A tryptophan on a β-strand, flanked by leucines and isoleucines, marked the binding site on the target, a PAS domain-containing protein from Kiloniella. The starting design was a 71-residue minibinder. All structures and changes in binding described here were predicted, and none was measured.

Target: MYLIDQARDHWNQLRADDHLPAKEDLDPINIPRLLGNSCLIDVLDGGTDFRYRIIGSAIQDISRAGQSGKKISEIDSQRHPSKIYDLFHTSVEGYCPQYTTLDYIGEDTRVGDIHIGVFPFATKETPEDVKFLWSVVEVNMN

Starting design: MTKTELELLGFVSLVLPNSEEVERMVASLVEPLPDNIETYEVTIEYKNGEKEINRFEVYVPDEELERRRRQ

Here is the predicted structure of the unmutated complex.
Amino acid sequence: MYLIDQARDHWNQLRADDHLPAKEDLDPINIPRLLGNSCLIDVLDGGTDFRYRIIGSAIQDISRAGQSGKKISEIDSQRHPSKIYDLFHTSVEGYCPQYTTLDYIGEDTRVGDIHIGVFPFATKETPEDVKFLWSVVEVNMN
Amino acid sequence: MTKTELELLGFVSLVLPNSEEVERMVASLVEPLPDNIETYEVTIEYKNGEKEINRFEVYVPDEELERRRRQ
């Protein structure tokens, strides 16, 4: 079962009447391993920068050390222009989930693609503003 | 409970399936790290007796650190 598909279904269940879900609306669905593959991303500077606020340990295991707490503008491979910037920025501007696939470079074999889905959230105080992104990372080992 | 712990538990509740089955959830500081990072362990105890443990690295803004000093 794909983690990103499960996250998308959960995000869609949270929203009502075309509004973005609020952080306070979240009720969990039974989705194994989702917690360790999740991060919370703060939307900064009106959607032009982003910070990794909370990172699950499974993401830490497959990512470069030291991304926790950093803004993507401080990470050479992620600052504008980048696939990661486009992923986050497009989700904020479009008020909708966005997805991308990153190639695993260095071993061109059975270590498969890295799939990333991001899901936008508001707060109840400002329901028209995307304030957070829920990011889910899935490594396909085929 | 610190603001960081509240925000972490809120996030975990956000992404945790079956919250109605949770009996208790606790965030525990494992260690501070450089550059405003703290490692936490979140223990989730379910009504059926099962446990789930996950680790997170959490960014702690300077404002939160100052707030802790004023307590």

The binder's first helix placed Phe11 against target Leu40 and Ile54, and Val15 against target Leu35 and Trp134. Its third strand formed backbone hydrogen bonds with target Arg53, Ile55 and Ser57. Each round mutated the best design so far, termed the working design, and was judged against it.

In round 1, V15Y+S19V was predicted to reduce binding greatly. Binder Val15 had rested against target Leu35 and Trp134, and loop residue Ser19 against target Pro28. The variant could not be placed reliably on the target. Tyrosine may have been too large for the space valine filled, although the two mutations were not separated.

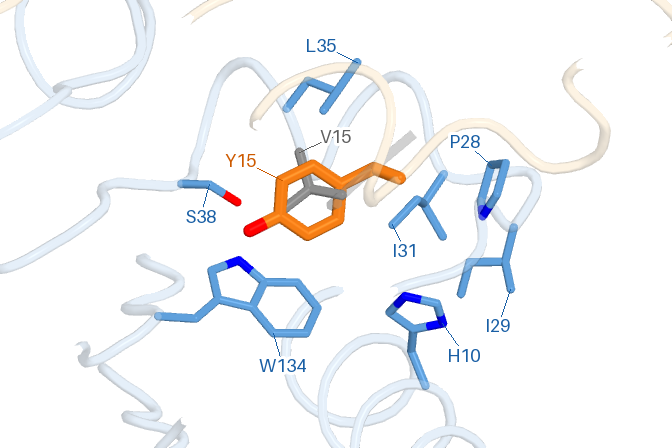
V15Y near target Leu35 and Trp134, with the old side chain in gray, the new one in orange and target residues in blue. Here and below, any dashes link polar atoms that lie close in one sampled model; the text follows the consensus of the predictions, so the two can differ.

In round 2, the I44Q variant was expected to bind about as well as the working design. On the binder's second strand, Ile44 had only grazed target Leu35, whereas glutamine lay against target Pro32 and hydrogen-bonded to its backbone. The binder shifted, gaining a salt bridge from Glu21 to target Arg33 but losing contacts made by its Leu8, Phe11 and Val12. Gains and losses apparently cancelled, and the mutation was not kept.

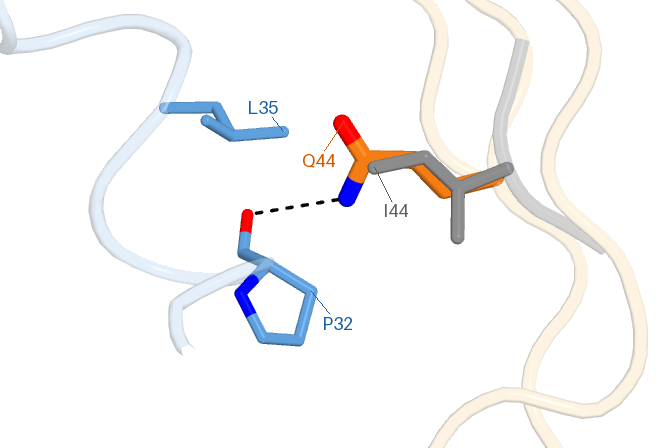
I44Q beside target Pro32 and Leu35, with the old binder superposed on the new pose.

In round 3, incorporating L16F+F56Y lowered predicted affinity. Binder loop residue 16 left target Leu35 for Ile29. On the third strand, Tyr56 kept the phenylalanine's contacts and added a hydrogen bond to the backbone of target Leu35. Binder Leu14 and Pro17 lost touch with target Lys23 and Pro28, respectively, so the new bond may not have repaid the disturbance around the loop.

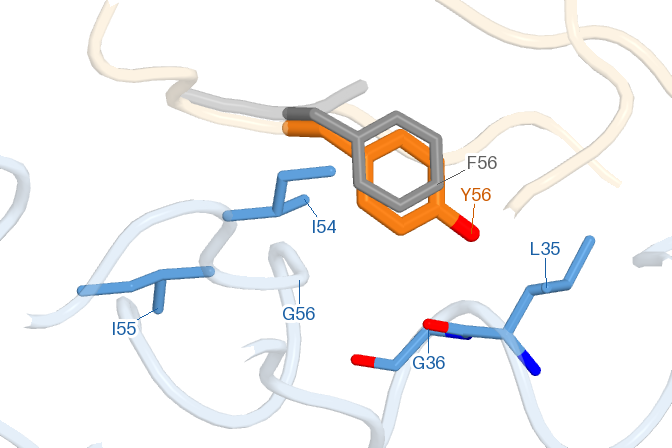
F56Y among target Leu35, Ile54 and Gly56.

In round 4, L14M+I37L had essentially no computed effect on binding. In the binder's first helix, Met14 kept the backbone hydrogen bond to target His10 and the contacts with Leu26 and Phe121, exchanging Lys23 for Trp134. On the second strand, Leu37 met target Ser68 as isoleucine had. These similar-sized hydrophobic replacements seemed tolerated, but were not retained.

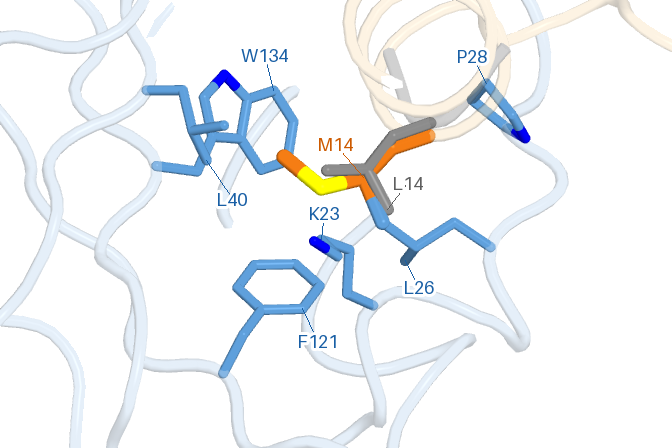
L14M near target Lys23, Leu26, Phe121 and Trp134.

Round 5 introduced V15I+E57Q, and predicted binding improved over the working design. Binder Ile15 brought one more carbon to target Leu35 and Trp134, plausibly filling that nonpolar space better. On the third strand, neutral Gln57 preserved the backbone pairing with target Ile55 and the hydrogen bond to Ser68, although the bond to Gln60 lapsed. Binder Asn18 also gained a backbone bond to target Ile29. Neither mutation could be credited alone, and both entered the working design.

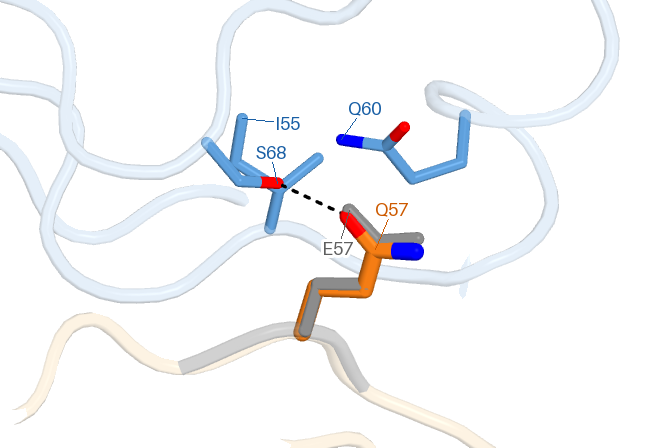
E57Q beside target Ile55, Gln60 and Ser68.

In round 6, the binder was changed by E7D, and a predicted enhancement of binding followed. In the first helix, aspartate formed the same salt bridge to target Arg53 as glutamate. Binder Pro17 gained contact with target His10, but binder Ser19 lost a hydrogen bond to target Asp27, and binder Lys3 approached the like-charged Arg53. The contacts did not clearly explain the gain, though a shorter acid may lose less freedom on pairing. E7D was carried forward.

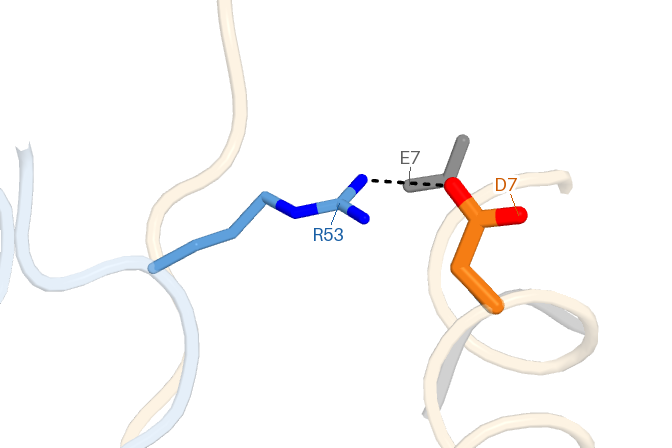
E7D next to target Arg53.

In round 7, R55K did essentially nothing to predicted binding. This third-strand binder residue held target Ser57 through a backbone hydrogen bond, which lysine made equally well, so the choice of basic side chain probably mattered little. Arg55 remained.

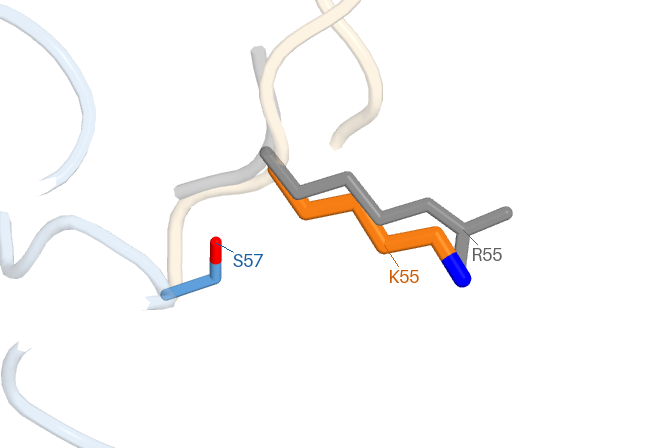
R55K next to target Ser57.

In round 8, the I15F+I37G variant was expected to bind far less tightly than the working design. Binder Phe15 reached beyond target Leu35 and Trp134 to Ile29, Leu34 and Ser38, while Gly37, lacking a side chain, scarcely met target Ser68. The binder shifted, breaking its Asp7 salt bridge and separating its Phe11 from target Trp134. The ring may have gained its extra contacts by displacing the helix, although glycine could also have loosened the second strand.

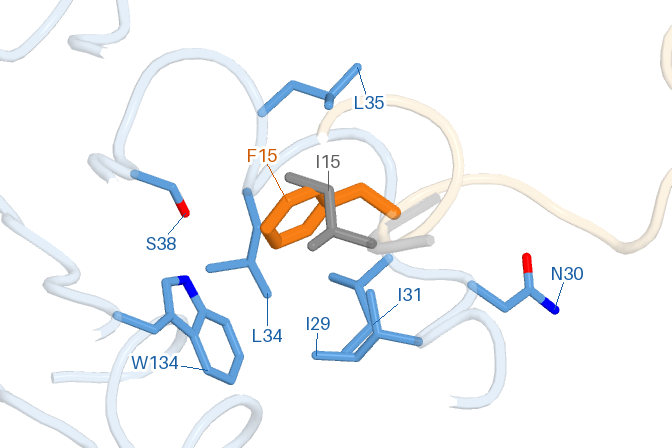
I15F among target Leu34, Leu35, Ser38 and Trp134, with the old binder superposed on the new pose.

In round 9, incorporating I15K sharply reduced predicted affinity. Unlike isoleucine, binder Lys15 held no lasting contact with the target. The binder slid, bringing its Phe11 onto target Leu26, Pro28 and Leu35 and losing the contacts of its Asp7 with target Arg53 and its Leu8 with target Ile54. This single mutation suggested that the nonpolar surface of target Leu35 and Trp134 could not accommodate a long, charged side chain.

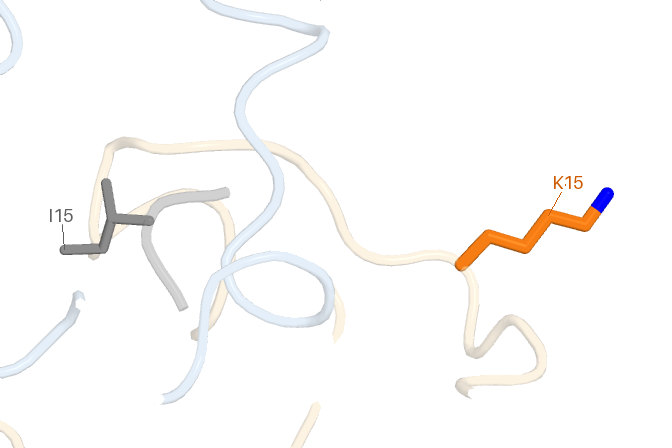
I15K, with the old binder superposed on the new pose and no target residue near enough to draw.

In round 10, D7Q+I15V was computed to be unfavorable for binding. Binder Gln7 replaced the salt bridge to target Arg53 with a hydrogen bond, and Val15 kept target Trp134 but no longer reached Leu35. Loss of charge pairing, looser packing or both could have accounted for the decline.

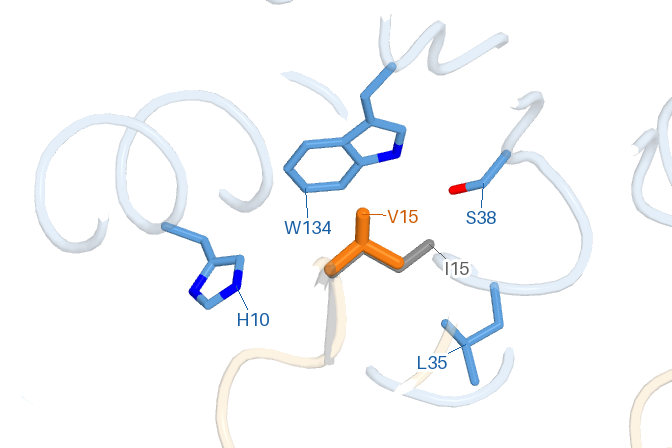
I15V near target Leu35 and Trp134.

Round 11 introduced I15H+R55H, and predicted binding deteriorated severely. No trustworthy pose emerged, so the new contacts were unknown. Binder position 55 had bonded to target Ser57 only through its backbone, making a polar ring in place of Ile15, against target Leu35 and Trp134, the likelier but unproven cause.

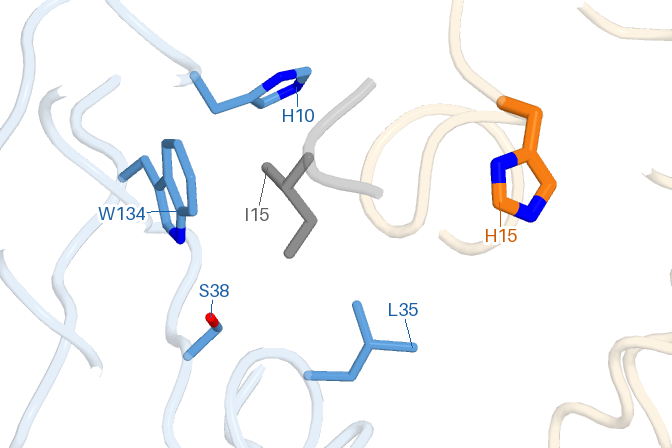
I15H near target Leu35 and Trp134, with the variant superposed on the earlier design's pose.

In round 12, the binder was changed by E21L+Y59W, which enhanced predicted binding. Binder loop position 21 made no persistent target contact as either residue. On the third strand, Trp59 lay against target Arg51, Arg53 and Gly69 and bonded to the Arg53 backbone, just as tyrosine had. The larger ring may have covered the arginines better, but the unchanged contacts left the cause open. Both mutations joined the working design.

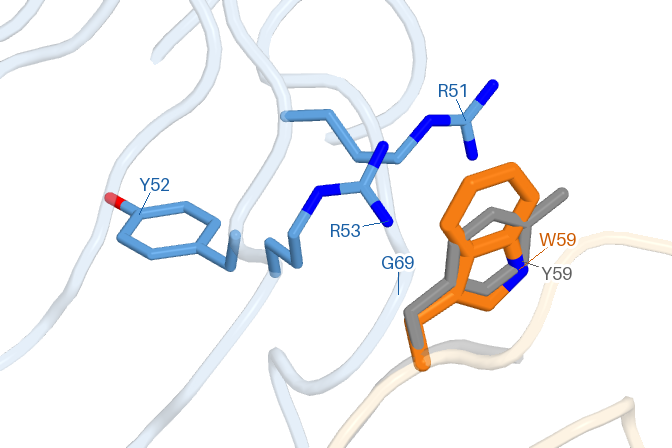
Y59W beside target Arg51, Arg53 and Gly69.

In round 13, F11A+E20Q was predicted to weaken binding greatly. Binder Phe11 had spanned target Cys39, Leu40, Ile54 and Trp134, whereas alanine held none of them. Binder loop residue 20 lost only a glancing contact with target Lys23. The binder adopted a different pose, most plausibly because its helix had lost a large hydrophobic anchor.

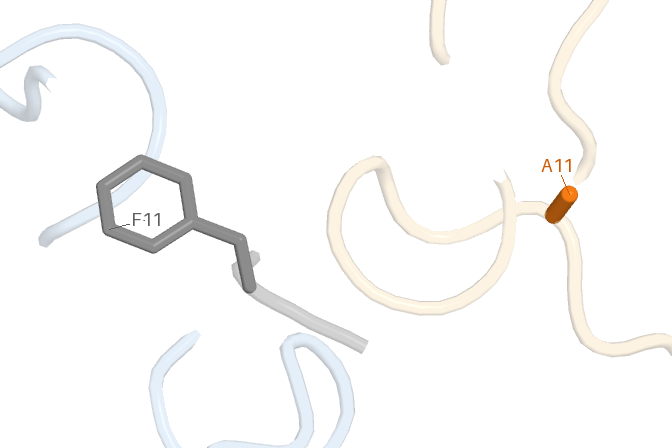
F11A, with the old binder superposed on the new pose and no target residue near enough to draw.

In round 14, the V58W+W59Y variant was expected to bind much less tightly than the working design. Binder Trp58 still met target Ile54, but Tyr59 did not lie against the target Arg53 side chain, and binder Phe56 lost target Ile55. Because tyrosine had served at position 59 in earlier designs, crowding of the paired strands by Trp58 seemed the likelier explanation.

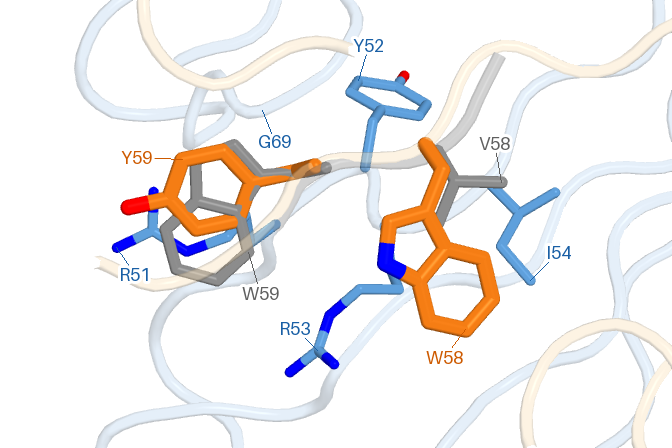
V58W and W59Y near target Arg51, Arg53, Ile54 and Gly69.

In round 15, incorporating F11M+I37V caused a large fall in predicted affinity. Binder Met11 kept none of the ring's contacts, and Val37 only brushed target Gln67 and Ser68. The binder shifted, and its Leu8, Val12 and Leu14 also lost interactions. Hydrophobicity alone seemed insufficient at position 11, although I37V may have contributed.

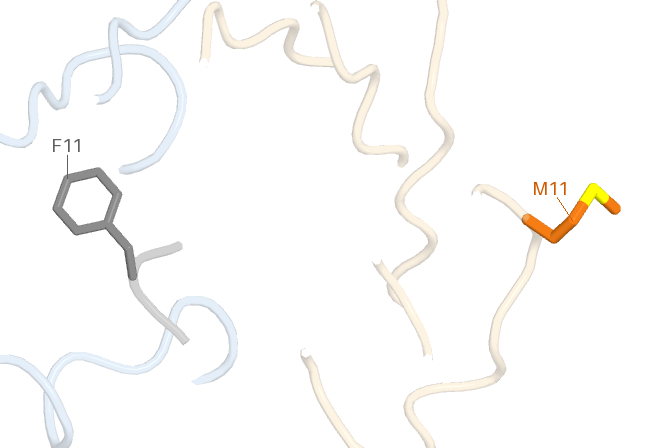
F11M, with the old binder superposed on the new pose and no target residue near enough to draw.

In round 16, I15V+N54D was computed to be strongly unfavorable. On the binder's third strand, Asp54 touched target Gly36 instead of Leu35. The pose shifted, Val15 lost steady contact, and binder Phe11 left target Cys39, Leu40 and Ile54. Val15 had sat against the target in earlier designs, which pointed to the new charge near Leu35 without isolating it.

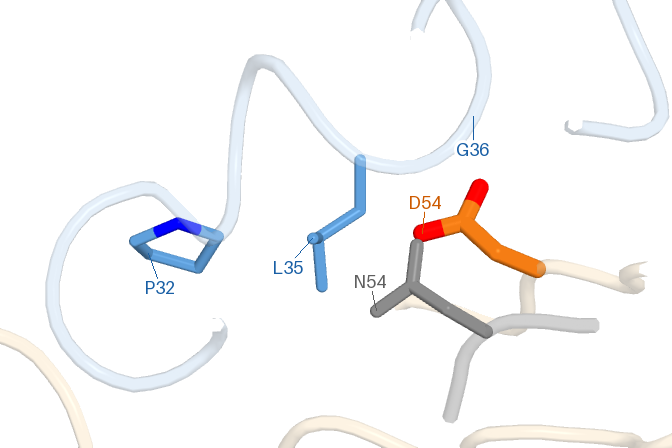
N54D near target Pro32, Leu35 and Gly36.

The best design overall came from round 12 and carried E7D+V15I+E21L+E57Q+Y59W. It was predicted to bind far better than the starting design, with a confidently modelled interface.

Final design: MTKTELDLLGFVSLILPNSELVERMVASLVEPLPDNIETYEVTIEYKNGEKEINRFQVWVPDEELERRRRQ

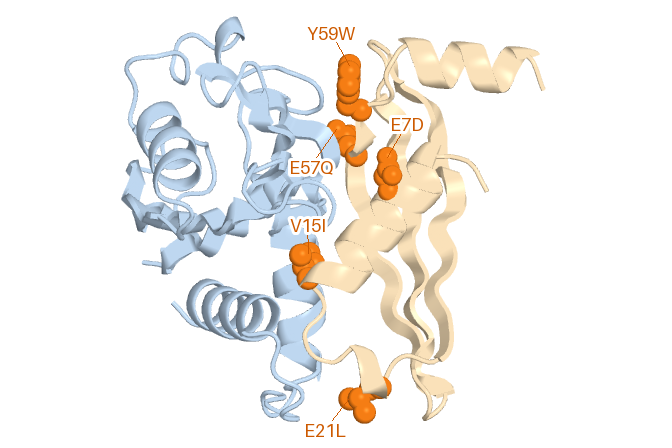
The final complex, with the target in pale blue, the binder in pale orange and side chains differing from the start as orange spheres.

The predictions favored a binder helix with phenylalanine at position 11, against target Cys39, Leu40, Ile54 and Trp134, and a branched aliphatic residue at 15, against Leu35 and Trp134, with isoleucine in the best design. Binder Leu8, Val12, Leu14 and Leu16 supplied the surrounding nonpolar contacts. They also favored a strand paired with the target backbone through binder positions 55, 57 and 59, carrying Phe56, a compact Val58, a polar residue at 57 and an aromatic ring at 59 against target Arg51 and Arg53. Aspartate was preferred to glutamate at binder position 7, although its salt bridge was not among the final model's contacts.

The clearest thing to avoid was lysine at binder position 15. Rings at 15, alanine or methionine at 11, tryptophan at 58 and aspartate at 54 also accompanied large predicted losses, though always alongside a second mutation. Overall, the predictions favored side chains that fitted the hydrophobic patch without displacing the helix or the paired strand.